Scientist: The target is a thioesterase domain-containing protein, and the binder is a 69-residue miniprotein.
Target sequence: MDIEAFFENMPFADLLDIEITTVDNGHAEGHIEMREELSWNEEQIMAHGGVTFTLADTVGGAALVSLVDQPVPTIDMRIDYLEAGTGDLRAEADVVRHGGDVGVVNVEVYAEDDAQVADARGVYKTG
Starting binder sequence: SNVRIRKMFEKDGKRYAIVAADAPSEADAERAARARLAERLGVDPARLVARKSRREREGRYLFLFEVLN

A model of the two together, with the target as the first chain:
Amino acid sequence: MDIEAFFENMPFADLLDIEITTVDNGHAEGHIEMREELSWNEEQIMAHGGVTFTLADTVGGAALVSLVDQPVPTIDMRIDYLEAGTGDLRAEADVVRHGGDVGVVNVEVYAEDDAQVADARGVYKTG
Amino acid sequence: SNVRIRKMFEKDGKRYAIVAADAPSEADAERAARARLAERLGVDPARLVARKSRREREGRYLFLFEVLN
Repeated sequence: MDIEAFFENMPFADLLDIEITTVDNGHAEGHIEMREELSWNEEQIMAHGGVTFTLADTVGGAALVSLVDQPVPTIDMRIDYLEAGTGDLRAEADVVRHGGDVGVVNVEVYAEDDAQVADARGVYKTG
Repeated sequence: SNVRIRKMFEKDGKRYAIVAADAPSEADAERAARARLAERLGVDPARLVARKSRREREGRYLFLFEVLN
């Protein structure tokens, strides 16, 4: 793994204050602190689906970067929004496989109350 | 003084963190970043070695720290 790949600036992830809390050998975890700007309404702070998607995409990419020596652009991601949840979000990503051209990652997203908000499968360019 | 830990990861048995800090200079930013990371990890700041840095934009600096065992 090239340490430089993790040093890359990601302005959109920074805008959302996404933190990558763990990266190890095809596994990654990330966290986002919820705030009003990230919610789909003002009365109940619940992550907009785009925020959840971005967290999943970012953490899934980090899991693959731990196994390749380069940035991994997203080719496709399918996400299922499973439950409403409240509070901060965390994501857990595990690489399913990676080859010379394509890597596949599973991502699960949980709310602070441990509800599983989303399940995703990401496909990234590795070559 | 906005200081954020962006990433924590391990590579080849070594622990690293990437920290962003708003400050008027790189020296001020490194000092703030080191302090926040040391507090977050509960370690002596002397165990944190800045291996790389760069200016991300005016008044904001990014550091790669290694956390010594």

Colleague: Every structure and every effect on binding discussed here is computed, a judgement drawn from how a structure prediction model scored the interface, not a measurement.

Scientist: I would like to ask, if you don't mind, whether K7M/K52L is bad news for the binding of the binder.

Colleague: No, it's good news: the mutant is predicted to bind better than the starting design, so both replacements carry forward. Lys7, on the binder's first strand, lies against the target's Phe6 and Ile20 and hydrogen-bonds to the backbone of Phe6. Met7 gives up that bond but touches Phe6, Ile20 and Val23. Lys52, on the third strand, loses its salt bridge with the target's Glu4, while Leu52 still covers Glu4 and Phe7. Greasy side chains probably suit this largely apolar patch better, though the two replacements can't be credited separately.

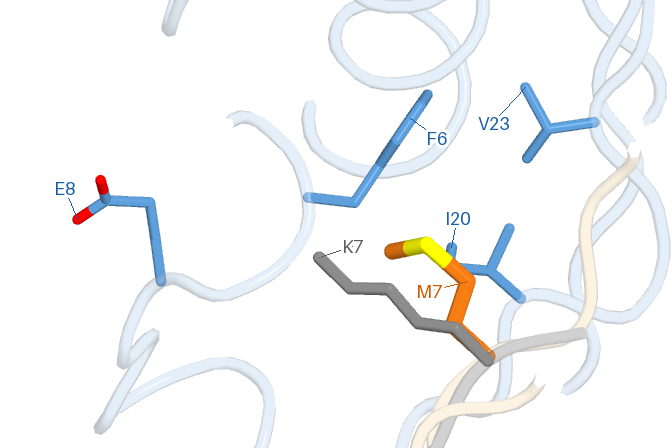
Close-up of K7M, with the old side chain in gray, the new one in orange, and the target's Phe6, Glu8, Ile20 and Val23 in blue. Only one of the repeated predictions is pictured each time, with dashes for its possible hydrogen bonds; some don't hold up in repeat predictions, and the text doesn't count them.

Scientist: Does R6Y/L52I/R54K/L64V disrupt the binder's association with the target?

Colleague: Yes, association is predicted to be badly disrupted, and the running best stays as it was. There, Arg6 forms a salt bridge with the target's Asp14, and its backbone pairs with Ile20. Leu52, Arg54 and Leu64 all rest on Phe7, and Arg54 also hydrogen-bonds to that residue's backbone. The model can't place the mutant reliably, so its new contacts are unreadable. Swapping Arg6 for an uncharged Tyr removes a charge that suits Asp14, which may contribute, but four replacements came together.

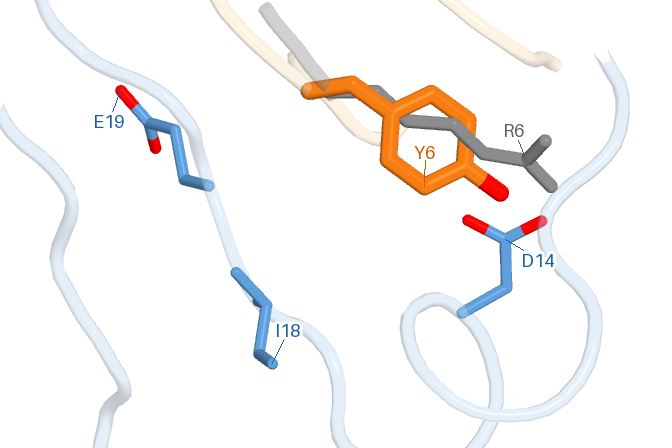
Close-up of R6Y, laid onto the earlier design's pose, with the target's Asp14, Ile18 and Glu19 drawn.

Scientist: Hey, F9R/E10D: good idea or bad idea for binding?

Colleague: Bad idea; predicted binding drops a long way below the running best. Phe9, on the first strand, sits among the target's Ile3, Phe6 and Val23. Next to it, Glu10 pairs through its backbone with Val23, while its acid lies near Asp24, a like charge. The mutant has no dependable pose. Putting a charged Arg where Phe9 meets greasy residues is a likely problem, and Asp10 keeps the same negative charge near Asp24. The pair doesn't show how much each matters.

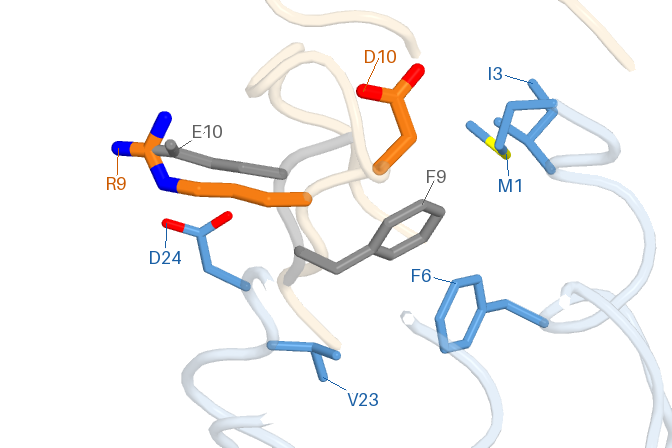
Close-up of F9R and E10D, laid onto the earlier design's pose, with the target's Met1, Ile3, Phe6, Val23 and Asp24 drawn.

Scientist: Assuming the K11L/L62F variant were built, would it beat the running best at binding the target?

Colleague: Probably not; it is predicted to fall short. Lys11, at the end of the first strand, touches the target's Met1 and forms a salt bridge with Asp69. Leu11 reaches Met1 and Ile3 but has no charge to offer Asp69, a plausible cost. On the fourth strand, Phe62 keeps Leu62's contact with Phe7 and adds Asp14. Arg6 even gains a salt bridge with Asp17, yet Glu10 loses its backbone pairing with Val23. The two replacements remain entangled.

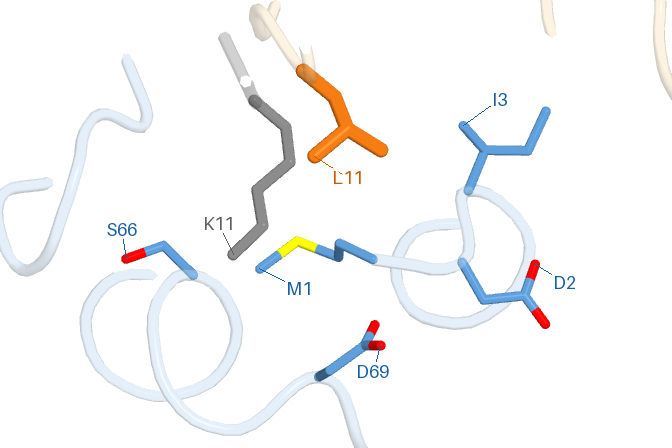
Close-up of K11L, with the target's Met1, Asp2, Ile3, Ser66 and Asp69 drawn.

Scientist: I would like to ask, if you don't mind, whether I18R/E56P is bad news for the binding of the binder.

Colleague: Yes, it's bad news, with a large predicted loss against the running best. Ile18, on the second strand, nestles against the target's Phe6 and Phe7. Glu56, on the third, sits near Asp14, whose charge is also negative. P56 removes that like charge, but R18 brings a positive one to two aromatic rings, which looks like a poor match. The modelled complex is too uncertain to show what either new residue touches, or to divide the blame.

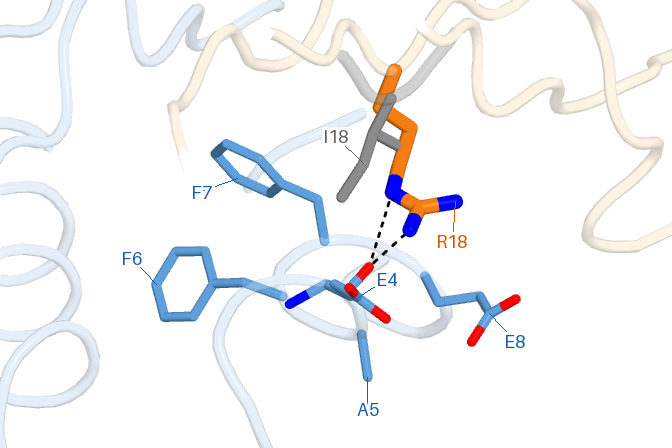
Close-up of I18R, with the target's Glu4, Ala5, Phe6, Phe7 and Glu8 drawn.

Scientist: Does Y16S/L52R disrupt the binder's association with the target?

Colleague: Yes, association is predicted to be weaker than for the running best. Tyr16, on the second strand, covers the target's Ile3; the much smaller Ser16 finds nothing lasting to touch. Arg52 trades Leu52's contacts with Glu4 and Phe7 for a salt bridge with Glu8. Met7, Phe9 and Ile18 also lose their contacts with Phe6. The new charge pair apparently doesn't repay the lost greasy contact, though the two replacements were not separated.

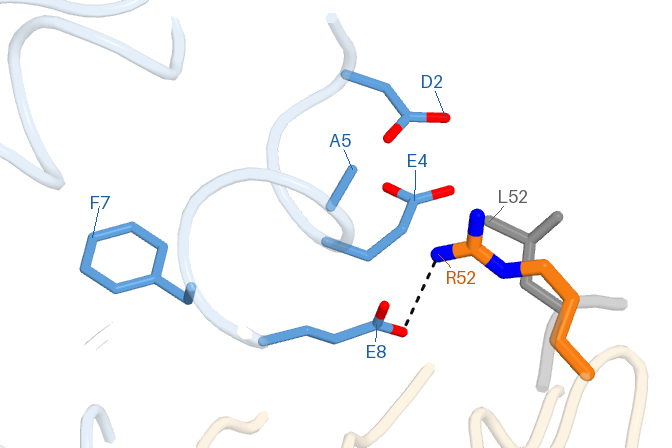
Close-up of L52R, with the target's Asp2, Glu4, Ala5, Phe7 and Glu8 drawn.

Scientist: Hey, K11W: good idea or bad idea for binding?

Colleague: Bad idea; predicted binding falls far below the running best. This one is a single replacement, so the loss belongs to it. Trp11 still rests on the target's Met1, but the salt bridge between Lys11 and Asp69 is gone. Elsewhere, Arg6 no longer lies against Asp14, and Phe9 loses Phe6. The likeliest reason is that a bulky, uncharged ring can't replace the lysine's positive charge.

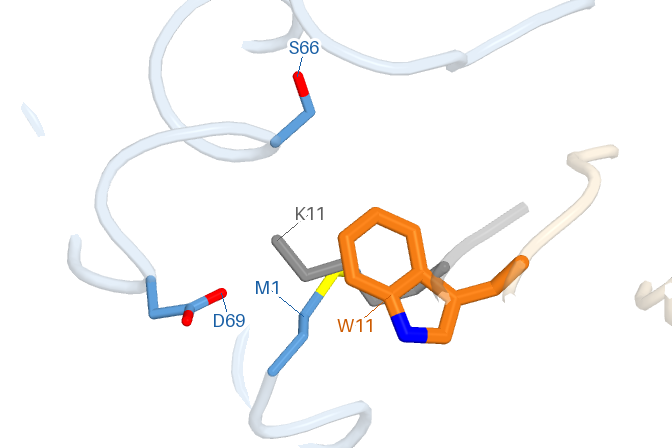
Close-up of K11W, with the target's Met1, Ser66 and Asp69 drawn.

Scientist: Assuming the R4H/M7I/E10D/R40W variant were built, would it beat the running best at binding the target?

Colleague: Probably not; it is predicted to fall well short. Arg4, on the first strand, forms a salt bridge with the target's Asp17, and Arg40, on the helix, forms one with Glu19. Met7 covers Phe6, Ile20 and Val23, and Glu10's backbone pairs with Val23. No trustworthy placement emerges for the mutant. Trp40 certainly can't keep a salt bridge with Glu19, which may hurt, but with four replacements at once no single culprit can be named.

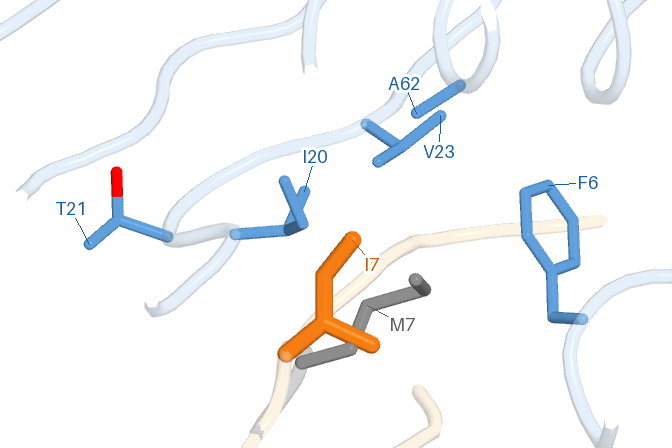
Close-up of M7I, laid onto the earlier design's pose, with the target's Phe6, Ile20, Thr21, Val23 and Ala62 drawn.

Scientist: I would like to ask, if you don't mind, whether M8R is bad news for the binding of the binder.

Colleague: Yes, it's bad news: binding is predicted to be weaker than in the running best. Met8, mid-strand, lies on the target's Thr21 and pairs through its backbone with Ile20 and Val23. Arg8 gains a salt bridge with Glu19 but keeps only the Ile20 pairing. Phe9 also loses Phe6 and Val23, picking up Met1 instead. One new charge pair seems not to compensate for the contacts lost around it.

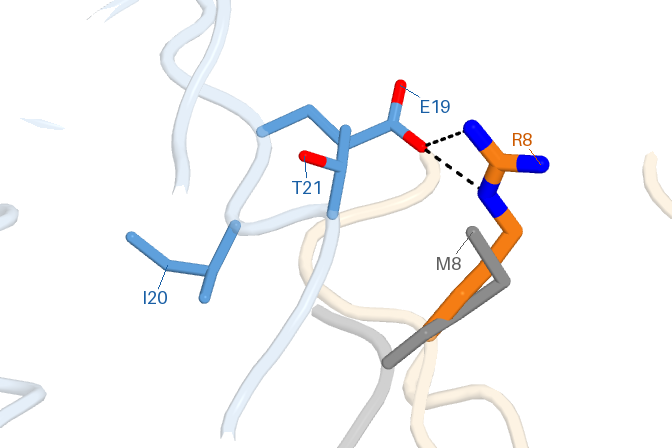
Close-up of M8R, with the target's Glu19, Ile20 and Thr21 drawn.

Scientist: Does K11Y disrupt the binder's association with the target?

Colleague: Yes, association is predicted to weaken relative to the running best. Tyr11 is busy: it touches the target's Met1 and Ile3 and hydrogen-bonds to the backbones of Met1 and Asp2. What it lacks is Lys11's salt bridge with Asp69, and Phe9 loses Ile3 as well. The missing positive charge is again the simplest explanation, since new hydrogen bonds don't rescue the prediction.

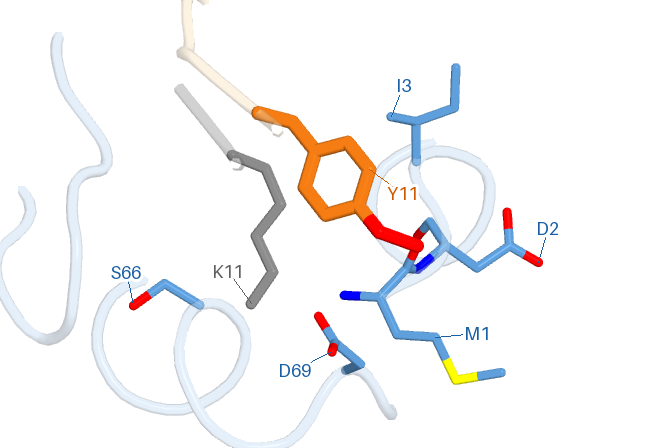
Close-up of K11Y, with the target's Met1, Asp2, Ile3, Ser66 and Asp69 drawn.

Scientist: Hey, N2P/M8H/E10R/L62A: good idea or bad idea for binding?

Colleague: Bad idea; predicted binding drops far below the running best. Asn2, near the start of the first strand, has no lasting contact to lose. Met8 has Thr21 and its backbone pairing with the target's Ile20 and Val23; Glu10 has its own pairing with Val23, close to the like-charged Asp24; Leu62 sits on Phe7. The mutant's pose is too unsure to show what becomes of these. The contacts don't explain the loss, and four replacements share it.

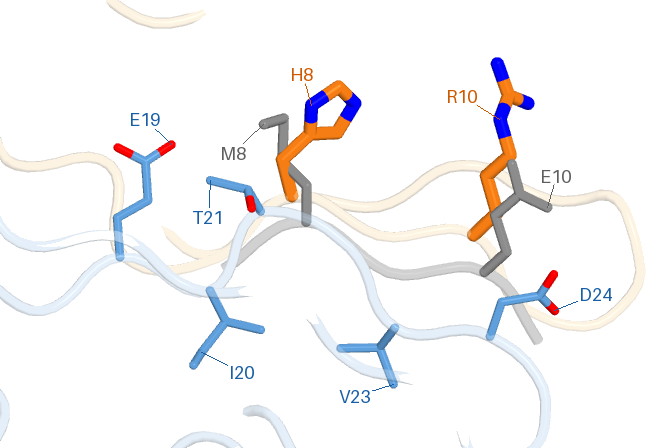
Close-up of M8H and E10R, with the target's Glu19, Ile20, Thr21, Val23 and Asp24 drawn.

Scientist: Assuming the L52F/R54H variant were built, would it beat the running best at binding the target?

Colleague: Probably not; the prediction has it falling short. Both positions are on the third strand. Phe52 makes only glancing contact with the target's Glu4 and Phe7, where Leu52 sits firmly. His54 stays against Phe7 but loses Arg54's hydrogen bond to that residue's backbone. Glu10's backbone pairing with Val23 goes too, while Lys11 gains a hydrogen bond to the backbone of Met1. The larger Phe52 may simply fit less well, but His54 could matter just as much.

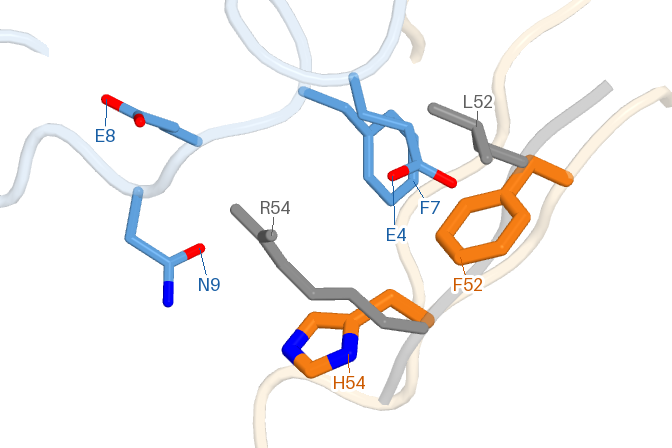
Close-up of L52F and R54H, with the target's Glu4, Phe7, Glu8 and Asn9 drawn.

Scientist: I would like to ask, if you don't mind, whether E10R is bad news for the binding of the binder.

Colleague: No, it's good news, and by a large predicted margin over the running best, so Arg10 carries forward. It is the only replacement, so the gain is its own. Glu10 holds its negative charge near the target's Asp24. Arg10 lies against Asp24 instead, and the backbone pairing with Val23 survives. Exchanging a like charge for an opposite one is the probable reason.

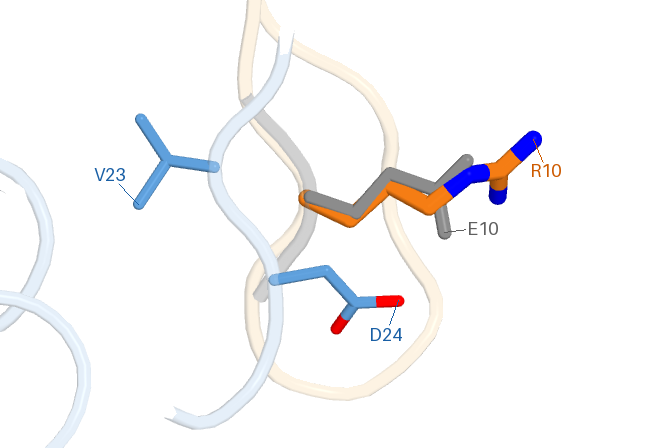
Close-up of E10R, with the target's Val23 and Asp24 drawn.

Scientist: Does N2P/M7Q/A46S/L52K disrupt the binder's association with the target?

Colleague: Yes, association is predicted to suffer heavily against the new running best. Positions 2 and 46, the latter in a loop, have no lasting contact before or after. Gln7 keeps the target's Phe6 but loses Ile20 and Val23, and Lys52 swaps its cover of Glu4 and Phe7 for a salt bridge with Glu4. The backbone pairing with Ile20 moves from Arg6 and Met8 to Ile5. Polar Gln7 is probably a poorer match for greasy neighbors, but the set was tried only as a whole.

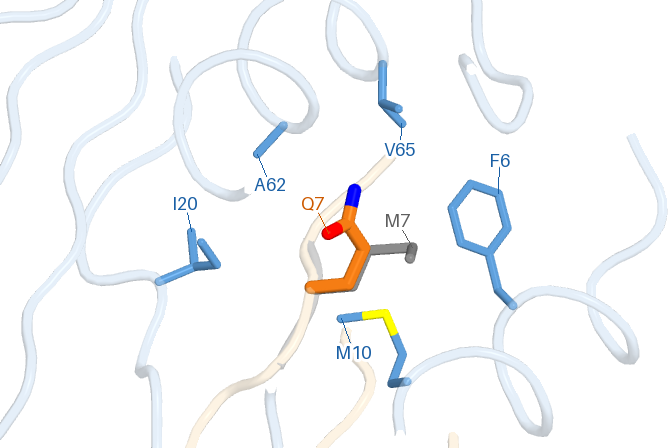
Close-up of M7Q, with the old binder laid onto the new pose and the target's Phe6, Met10, Ile20, Ala62 and Val65 drawn.

Scientist: Hey, M8I/R15Q/A46S/L52K: good idea or bad idea for binding?

Colleague: Bad idea; predicted binding drops below the running best. Ile8 keeps the backbone pairing with the target's Ile20 but loses the one with Val23, along with Met8's contact with Thr21. Lys52 keeps Glu4 and Phe7 and adds a salt bridge with Glu4, while Met7 loses Val23. Positions 15, on the second strand, and 46 touch nothing lasting either way. The weaker contacts around Ile8 may be the cause, though the grouping leaves that open.

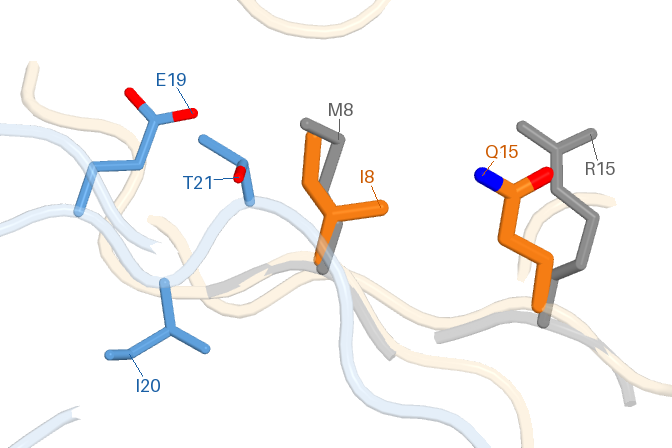
Close-up of M8I and R15Q, with the target's Glu19, Ile20 and Thr21 drawn.

Scientist: Assuming the M7L/E56L variant were built, would it beat the running best at binding the target?

Colleague: Probably not; it is predicted to fall far short. Met7 covers the target's Phe6, Ile20 and Val23, and Glu56 sits near the like-charged Asp14. On paper, one greasy residue replaces another and an awkward charge disappears. Yet the model loses confidence in the pose, and the known contacts don't explain why. Nor can the two replacements be told apart.

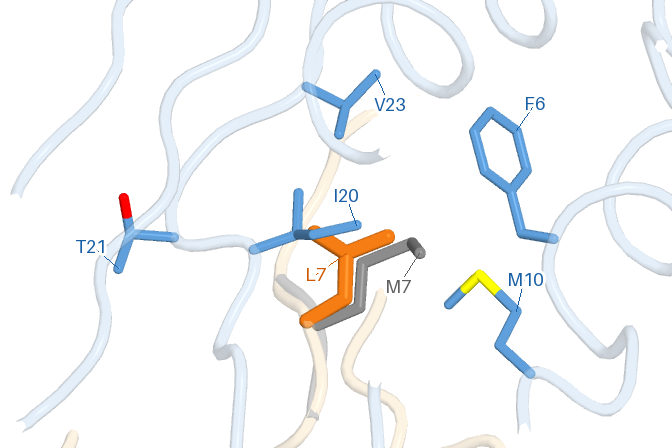
Close-up of M7L, laid onto the earlier design's pose, with the target's Phe6, Met10, Ile20, Thr21 and Val23 drawn.

Scientist: I would like to ask, if you don't mind, whether L62A is bad news for the binding of the binder.

Colleague: No, neither good nor bad: predicted binding is about even with the running best, which keeps Leu62. Ala62, on the fourth strand, still touches the target's Phe7. Arg6 gains a hydrogen bond to Asn9 and loses its contact with Asp14. The smaller side chain apparently suffices here.

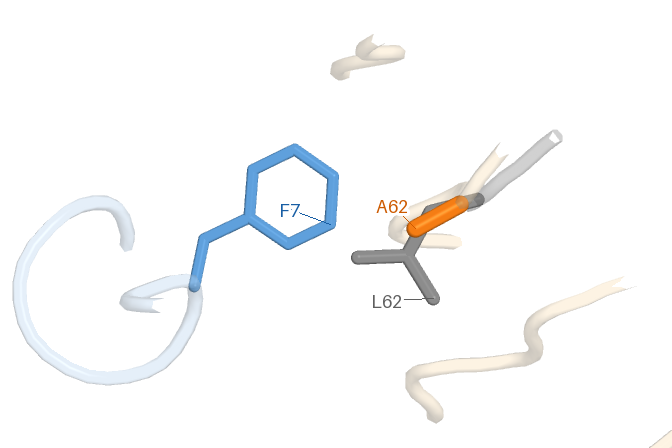
Close-up of L62A, with the target's Phe7 drawn.

Scientist: Does F9R/K11I disrupt the binder's association with the target?

Colleague: Yes, association is predicted to be severely disrupted compared with the running best. Phe9 is set among the target's Ile3, Phe6 and Val23. Lys11 now touches Asp2 and Ile3, hydrogen-bonds to the backbone of Ser66 and keeps its salt bridge with Asp69. The mutant can't be placed with any assurance. Arg9 puts charge among greasy residues while Ile11 removes it beside an acid, so both may hurt, in unknown shares.

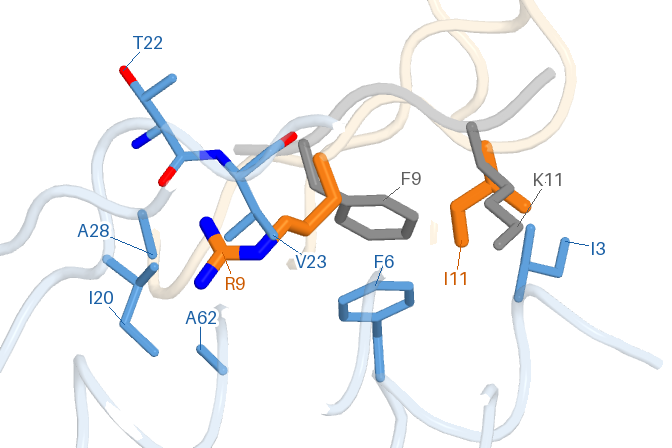
Close-up of F9R and K11I, laid onto the earlier design's pose, with the target's Ile3, Phe6, Ile20, Thr22, Val23, Ala28 and Ala62 drawn.

Scientist: Hey, M8Y/D12E/A46S/L62A: good idea or bad idea for binding?

Colleague: Good idea; predicted affinity rises above the running best, and all four replacements carry forward. The contacts don't explain it, though. Tyr8 keeps Met8's backbone pairing with the target's Ile20 and Val23 and its contact with Thr21. Glu12, in a loop, stays near the like-charged Asp2, just as Asp12 does. Ser46 touches nothing lasting, and Ala62 still rests on Phe7. L62A alone came out even, so the gain probably involves the others, but which of them is unresolved.

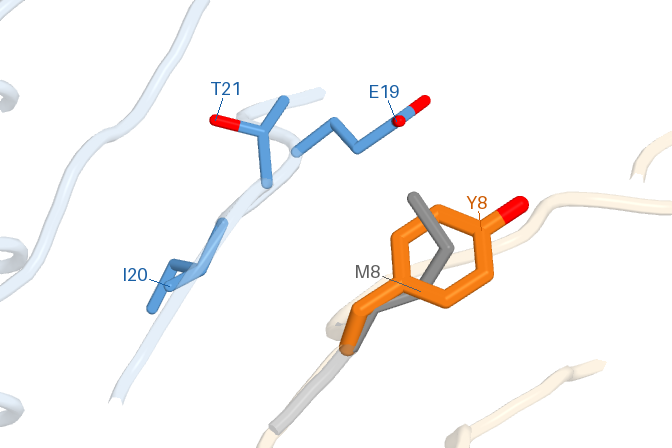
Close-up of M8Y, with the target's Glu19, Ile20 and Thr21 drawn.

Scientist: Which design ends up best overall, then?

Colleague: The last one, which is predicted to bind far better than the starting design.
Final binder sequence: SNVRIRMYFRKEGKRYAIVAADAPSEADAERAARARLAERLGVDPSRLVARLSRREREGRYAFLFEVLN

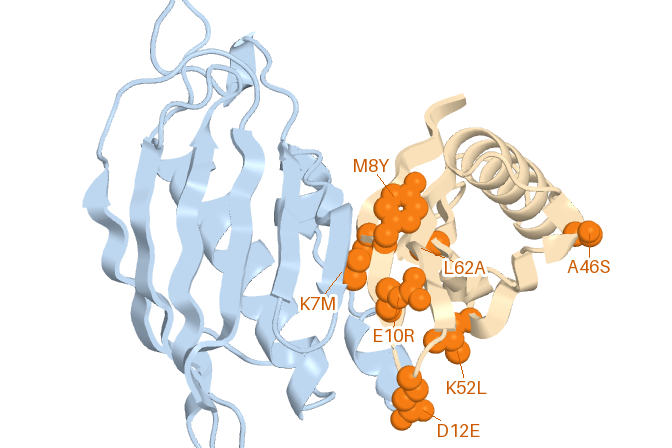
The whole final complex, with the target in pale blue, the binder in pale orange, and the side chains that differ from the start as orange spheres.

Scientist: So what does this target want from a binder?

Colleague: The predictions favor a first strand that pairs with the target's Ile20 and Val23 and alternates greasy and positive side chains. Met7 and Phe9 face the apolar patch around Ile3, Phe6, Ile20 and Val23. Every set that changed either one lost, though always with other replacements alongside.

Positive charge belongs next to the target's acids. Arg10 beside Asp24 is the clearest lesson, because it was tested alone. Lys11 beside Asp69 is nearly as clear: Trp and Tyr each lost on their own, and Leu and Ile lost in combinations. Arg4 with Asp17, Arg6 with Asp14 and Arg40 with Glu19 fit the same pattern, on thinner evidence.

Position 8 is subtler. Arg lost alone, despite its salt bridge with Glu19, while Tyr appears only in a winning group.

On the other strands, Tyr16, Ile18, Leu52 and Leu64 cover Ile3, Phe6 and Phe7, and Arg54 holds Phe7's backbone. Changes there came only in groups, so keeping those residues is the cautious choice. Position 62 tolerates either Leu or Ala.

What to avoid is a charge pushed in among the greasy contacts, an acid facing Asp24, or the loss of Lys11's charge. Even a mild-looking swap such as M7L/E56L can fare badly in the predictions, for reasons the contacts don't reveal.